The starting design is an 85-residue helical minibinder modelled against phosphohistidine phosphatase.

Target sequence: MKKIYLIRHAKSSWKDETIDDFERPLNSRGKRDVAFMGKRLKLFDVKPDIIYTSPAKRAEKTAKELVKEMDYDKKKIKSIDSLFESSYEQYMELIHATDDQYTEIFIIAHNPTITEVGERLSGAILSNIPTCAIVCISFDVESFKEITEESGHILFFDYPKKHLKD

Starting design: QLTDEELAKLFKNEEVVKFLAQIIQEIFDKMREIVKESGSYEARFLYRKRVDDVEDLIDYIVDKYDLSDEIEGYFDEAMDFMEVQ

In silico complex, binder last:
């Protein structure tokens, strides 16, 4: 069994119009959301074997803040250039190249493609993956190379606003 | 032509923002129904791209005009309906 956690980066700041899109930091809401979701991952004892992230600052910062809240090894964060301005095919290349010794992986990246990947791999209709959301998809396979369209099942879909009534 | 100062006044007006948020929600509700009937990945991807564009524009406006949490909340409600369905 393999698990892929699709994680959309936390909300970023538009306050400094002079910086490049690639370099935009998290905003204050994004920082609160990632801390909250990281604590939830720790509460459920989620332990990825590797964390793939887009190289964009907002995605890398999301990854770093998550591992900080999870009390997890930041050395497991690997920046993957093809996750910035990506395609379904590029996600599949990454997934299929993943070491089969791994069981659970994180992919931290961007809409709209991350929602497309979630829908195509699970066959579910997600409509949207909101910022800082986590979609866990399980696959009854022995190798990441066996992962194909609609071969997965969503185990859970969690996001900050799901918990506002608390 | 509206100035930045005039735009800031409009976006700080609770009634203006509530109206805009309602329009955004209604448009995307209708678009979502059309896309759902299609069933194609391509149609859903195009819809998702437009939702992302509106989300970015809202975030830009919130930051540019330093809008309050209350004002931002009205946009959040409109976007939450689009995100949860």
């Amino acid at each position: 069994m393999k698990k892929i956690y699709l994680i959309r980066h936390a909300k970023s700041s538009w306050k400094d119009e002079t910086i490049d899109d690639f370099e935009r930091p998290l905003n204050s809401r994004g920082k609160r959301d990632v801390a909250f979701m990281g604590k939830r991952l720790k509460l459920f004892d989620v332990k990825p074997d590797i964390i793939y992230t887009s190289p964009a600052k907002r995605a890398e910062k999301t990854a770093k803040e998550l591992v900080k809240e999870m009390d997890y090894d930041k050395k497991k964060i690997k920046s993957i250039d093809s996750l910035f301005e990506s395609s379904y095919e590029q996600y599949m290349e990454l997934i299929h190249a993943t070491d089969d010794q791994y069981t659970e992986i994180f992919i931290i990246a961007h809409n709209p493609t991350i929602t497309e990947v979630g829908e195509r791999l699970s066959g579910a209709i997600l409509s949207n993956i909101p910022t800082c959301a986590i979609v866990c998809i399980s696959f009854d396979v022995e190798s990441f190379k066996e992962i194909t369209e609609e071969s997965g099942h969503i185990l859970f879909f969690d996001y900050p606003k799901k918990h506002l009534k608390d | 032509q509206l100035t930045d100062e005039e735009l800031a006044k409009l976006f700080k007006n609770e009634e203006v923002v509530k109206f805009l948020a309602q329009i955004i929600q209604e448009i995307f509700d209708k678009m979502r129904e059309i896309v759902k009937e299609s069933g194609s990945y391509e149609a859903r991807f195009l819809y998702r791209k437009r939702v992302d564009d509106v989300e970015d524009l809202i975030d830009y406006i919130v930051d540019k005009y330093d809008l309050s949490d209350e004002i931002e909340g009205y946009f959040d409600e409109a976007m939450d309906f689009m995100e949860v369905q």

The binder's third helix lies across the target, reaching from target E119 and R120, past P112 and N111, to the loop bearing K11, W14 and K15. Acidic side chains on binder helix 4 and the following loop pair with target R29 and K161.

All structures and binding effects here come from computation, not measurement. Each trial edits the parent, meaning the best binder so far.

## Trial 1

Problem: Does F45Y weaken or strengthen the binder's grip?

Solution: Neither; the predicted grip is essentially unchanged. Either ring at this helix 3 position rests against target P112, so the added hydroxyl appears to offer little. The parent stays.

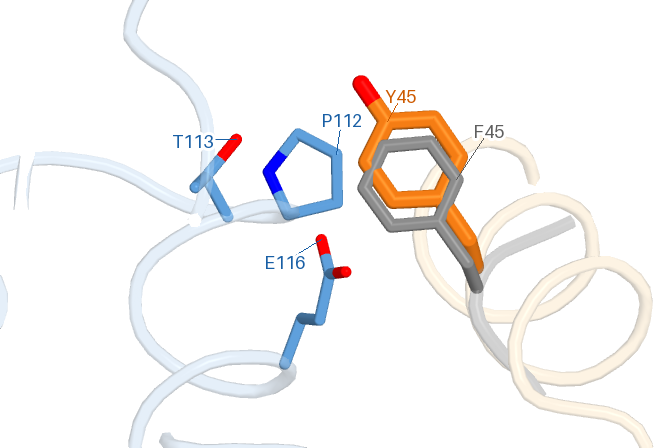
F45Y, with the old side chain gray, the new one orange, and target P112, T113 and E116 blue. Dashes in these pictures mark polar contacts in a single prediction; the text counts only contacts that most of the models share.

## Trial 2

Problem: Predict the consequence of D59Y for target engagement.

Solution: Engagement is expected to be far weaker. In the parent, D59 on helix 3 forms a salt bridge with target K11. The variant cannot be placed reliably, but a bulky ring may simply not fit here. The edit is dropped.

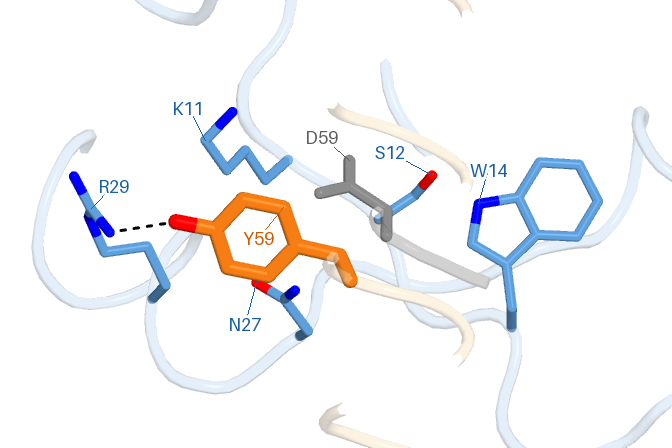
D59Y with target K11, W14 and R29.

## Trial 3

Problem: Would the binder bind better or worse after Y41M/K49Y/Y60F?

Solution: Worse, by prediction. On helix 3, M41 loses the tyrosine's contact with target R120, while Y49 settles against target P112, which the lysine only grazed. F60 still meets target W14 and E17 but lacks the hydroxyl that bonded to E17. The losses may outweigh the new packing, though no single edit can be blamed. The parent stays.

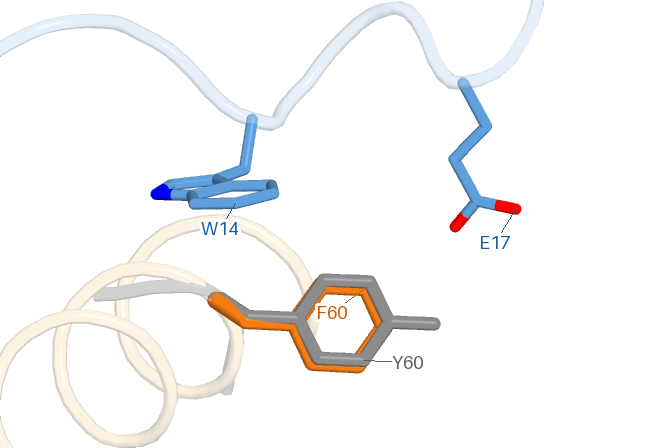
Y60F with target W14 and E17.

## Trial 4

Problem: Characterise the effect of Y41E/R44A/D59E on binding.

Solution: Very unfavourable: predicted binding suffers greatly. These helix 3 edits remove the ring lying against target R120, delete the charge paired with target E119, and lengthen the acid beside target K11. With no dependable model of the complex, the cause remains open. None is kept.

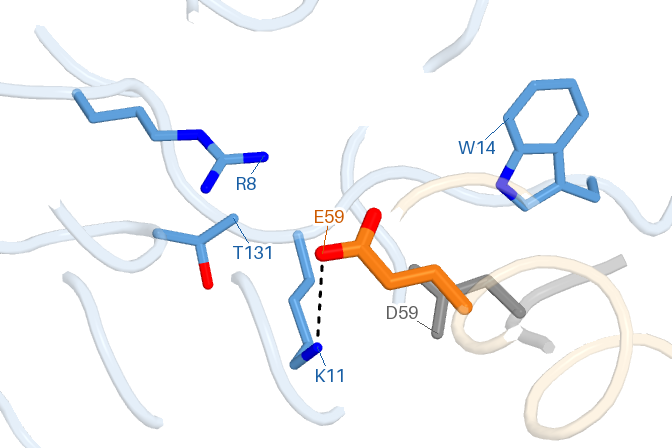
D59E with target R8, K11 and W14.

## Trial 5

Problem: Does R32K/R48K/D59P loosen or tighten the grip?

Solution: It loosens the computed grip sharply, leaving the binder's placement uncertain. In the parent, R32 on helix 2 brushes target S127, while R48 on helix 3 touches target T115 and bonds to the backbone of target S127. Proline cannot pair with target K11 and may distort helix 3, but its effect is not isolated. The parent stays.

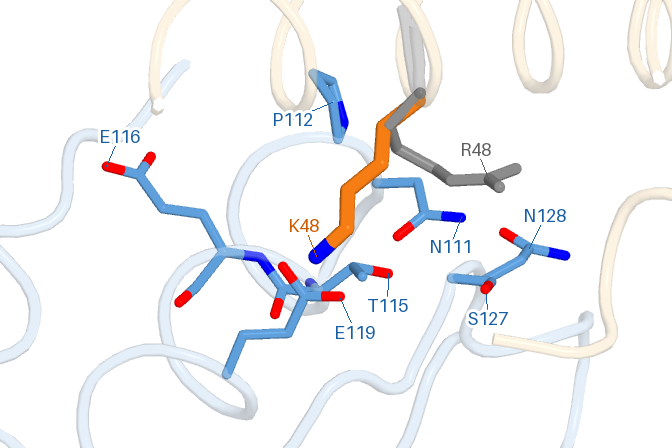
R48K, laid onto the parent's pose, with target T115, S127 and N128.

## Trial 6

Problem: Predict what D59G does to target engagement.

Solution: Modelled engagement becomes far stronger. Glycine gives up the salt bridge to target K11 and only skims target W14. However, binder E72 now pairs with that lysine, and binder F81 and V84 reach target S127 and L126. Removing the side chain plausibly lets the binder seat better. This variant becomes the parent.

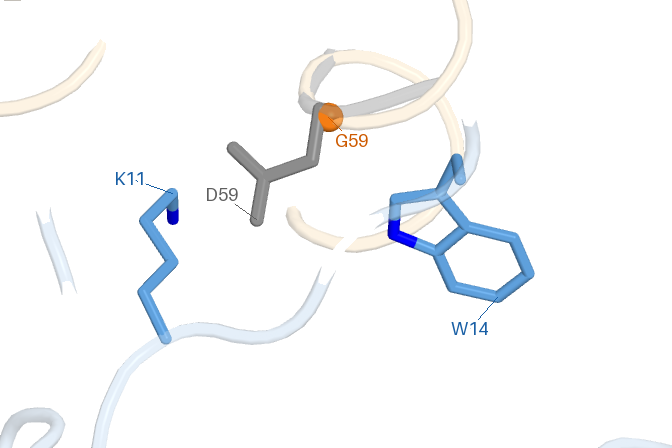
D59G with target K11 and W14.

## Trial 7

Problem: Would binding be better or worse after Y60R/D63I/E83H?

Solution: Far worse, the prediction says. The parent's Y60 lies against target W14 and E17, its D63 hydrogen-bonds to the backbone of target W14 and K15, and its loop residue E83 pairs backbones with target L126. No trustworthy pose emerges, but losing both the ring and the hydrogen-bond acceptor could release the target's W14 loop. The edits are dropped.

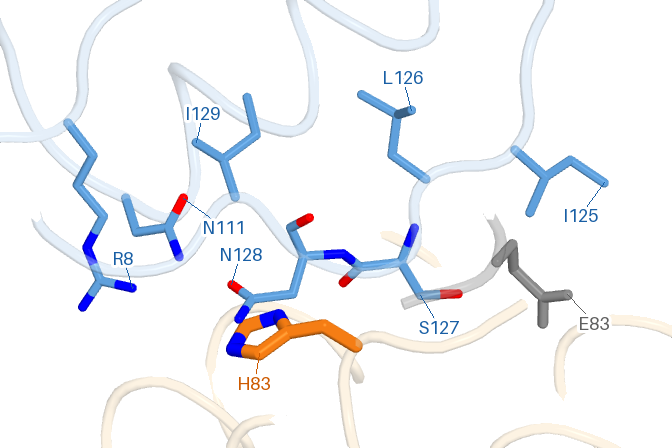
E83H, laid onto the parent's pose, with target I125, L126 and S127.

## Trial 8

Problem: Characterise how Y41E/D52Y/Y60K affects binding.

Solution: Very unfavourably: computed binding falls steeply. Binder position 41 trades packing on target R120 and a hydrogen bond to target E150 for likely repulsion from target E116. Y52 touches target N111 and P112 but loses the hydrogen bond to N111, and K60 keeps target W14 while losing E17. Any of these could contribute. The parent stays.

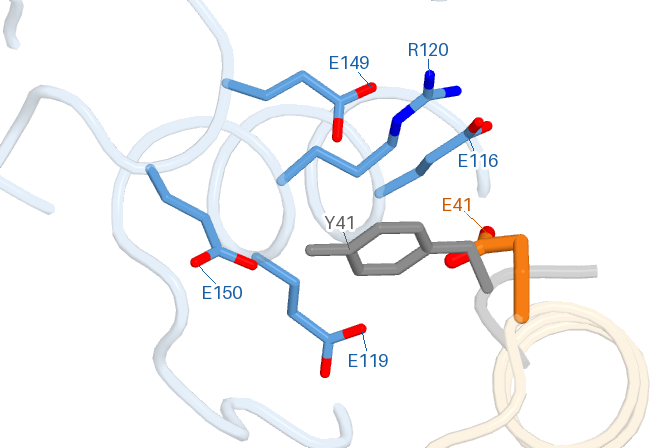
Y41E with target E116, R120 and E150.

## Trial 9

Problem: Does V35A/K36N/E83S weaken or strengthen the hold on the target?

Solution: It strengthens the predicted hold. S83 keeps the backbone pairing with target L126 and adds a hydrogen bond to the backbone of target I125, which may suit a short polar side chain. On helix 2, N36 begins to graze target I125 and S127, while position 35 still makes no lasting contact. The edits share the credit and all enter the parent.

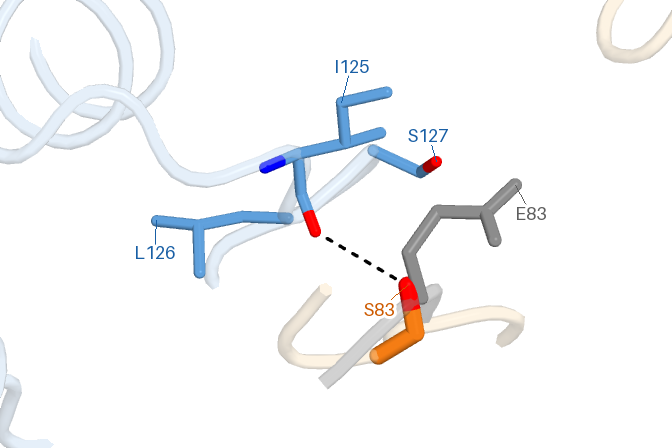
E83S with target I125, L126 and S127.

## Trial 10

Problem: Predict the consequence of D80W for engagement.

Solution: Far weaker engagement is expected. The binder's loop aspartate forms a salt bridge with target K161, whereas tryptophan lies against target Y159 and K161. Binder Y41 also loses its bond to target E150. Added bulk seems a poor substitute for the charge pair, and the parent stays.

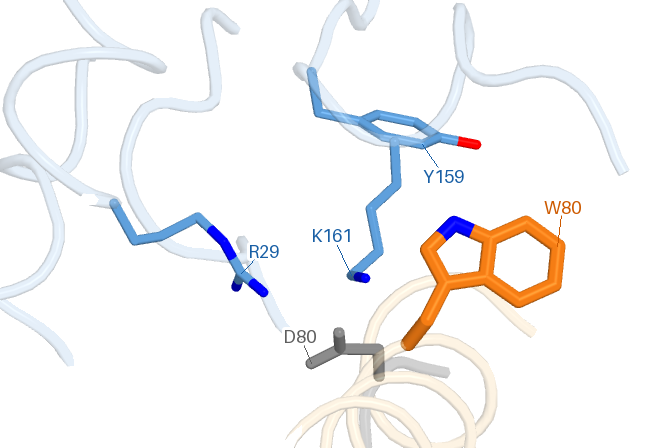
D80W with target R29, Y159 and K161.

## Trial 11

Problem: Would the binder bind better or worse after Y41N/F45Y/M82L?

Solution: Much worse, as modelled. N41 loses target E119, R120 and E150, and Y45 keeps target P112 but not E116. In the final loop, flexible M82 reaches target N128, P130, F157 and Y159, whereas branched L82 scarcely meets N128. F45Y alone is neutral in an earlier parent, so suspicion falls on the other two edits. None is kept.

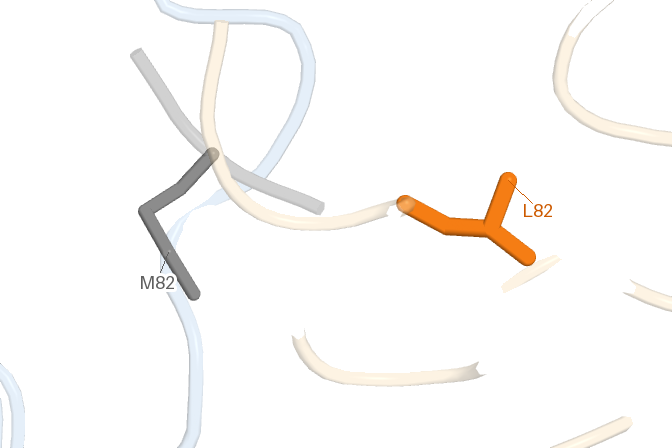
M82L, with the old binder laid onto the new pose and no target residue near enough to draw.

## Trial 12

Problem: Characterise the effect of Y47E/D56N/E72Y on binding.

Solution: Unfavourable: predicted binding suffers. On helix 3, position 47 still just brushes target S127, and position 56 still rests on target W14. On helix 4, Y72 swaps a salt bridge with target R29 for packing and a hydrogen bond with target K11. The lost charge pair is one possible cause. The parent stays.

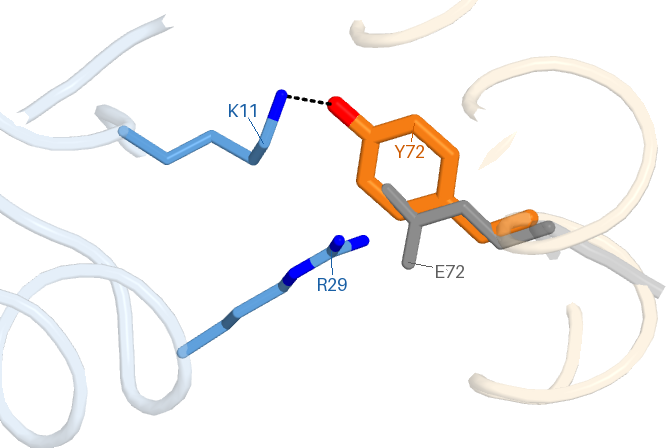
E72Y with target K11 and R29.

## Trial 13

Problem: Does R48A/D52T/D66E weaken or strengthen the grip?

Solution: It strengthens the computed grip. A48 gives up arginine's hydrogen bonds to target S127 and N128 and sits against target P112 and T115. T52 preserves the hydrogen bond to target N111, and loop position 66 stays out of steady contact. Binder N36 and Y47 engage target S127 more fully, suggesting that a trimmer helix face fits better. All three edits are carried forward, their separate effects unknown.

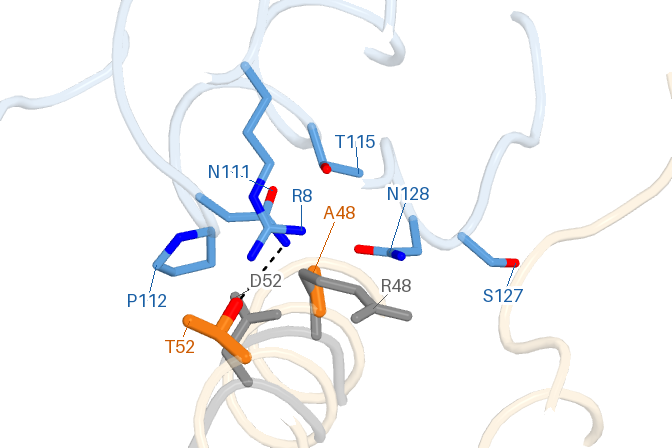
R48A/D52T with target N111, P112, T115, S127 and N128.

## Trial 14

Problem: Predict what V51A does to engagement.

Solution: Essentially no change is expected. Valine and alanine on helix 3 both touch target N128, so the extra methyl groups appear dispensable. The parent keeps V51.

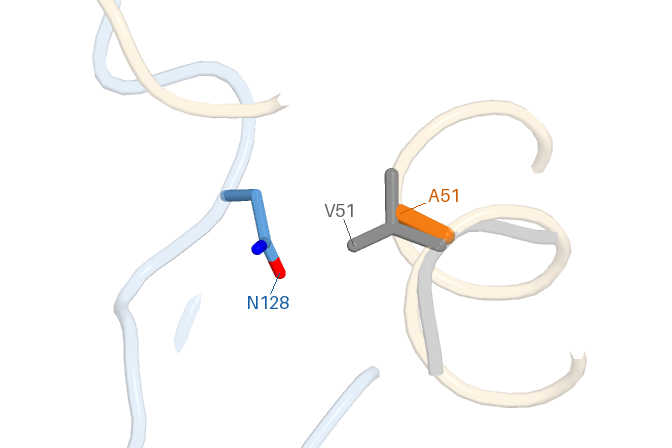
V51A with target N128.

## Trial 15

Problem: Would binding be better or worse after E55D/D63M/E72Y?

Solution: Far worse, by prediction. The shorter D55 on helix 3 pairs with target K11 instead of R8. M63 touches target W14, K15 and E17 but loses aspartate's bonds to that loop's backbone, and binder Y60 loses its contacts there too. Y72 replaces the salt bridge to target R29 with hydrogen bonds to target K11 and R29. Several polar anchors change together, which may explain the drop. The parent stays.

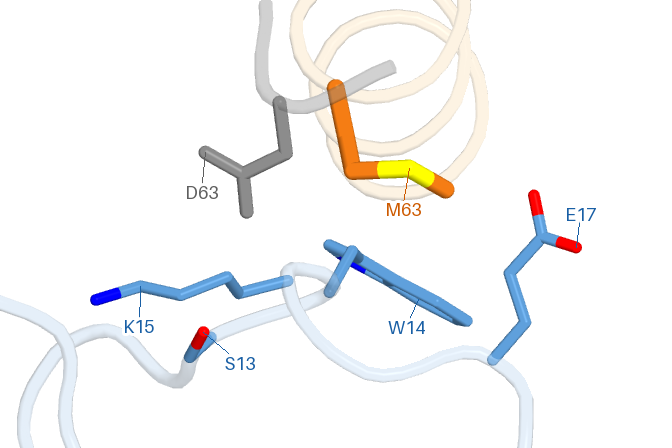
D63M with target W14, K15 and E17.

## The resulting design

The best design comes from trial 13 and carries V35A/K36N/R48A/D52T/D59G/D66E/E83S. It is predicted to bind far better than the start, with a confidently modelled interface.

Final sequence: QLTDEELAKLFKNEEVVKFLAQIIQEIFDKMREIANESGSYEARFLYAKRVTDVEDLIGYIVDKYELSDEIEGYFDEAMDFMSVQ

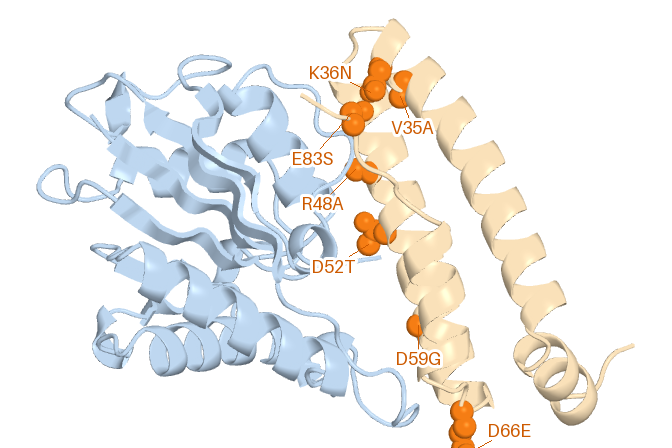
The final complex, with the target pale blue, the binder pale orange, and side chains that differ from the start as orange spheres.

The predictions favour a helix 3 with compact side chains between aromatic anchors. Glycine at binder position 59 is the only gain traced to a single edit. A small residue at 48 and a short hydrogen-bonding one at 52, facing target P112 and N111, succeed as part of a group, as do binder N36 and S83 beside the target's I125 to S127 stretch. Binder position 45 accepts either phenylalanine or tyrosine, and 51 either valine or alanine.

Mostly on the evidence of combined edits, they also favour keeping binder Y41 against target R120 and E150, Y60 against target W14 and E17, and methionine at 82. Charge should be complementary, with binder R44 facing target E119, and acids at binder 55, 72 and 80 for target R8, R29 and K161. Binder D63 supplies hydrogen bonds to the target's loop backbone. The changes to avoid are bulk at binder 59, tryptophan at 80, an acid at 41 beside the target's glutamates, and combinations that strip away these anchors.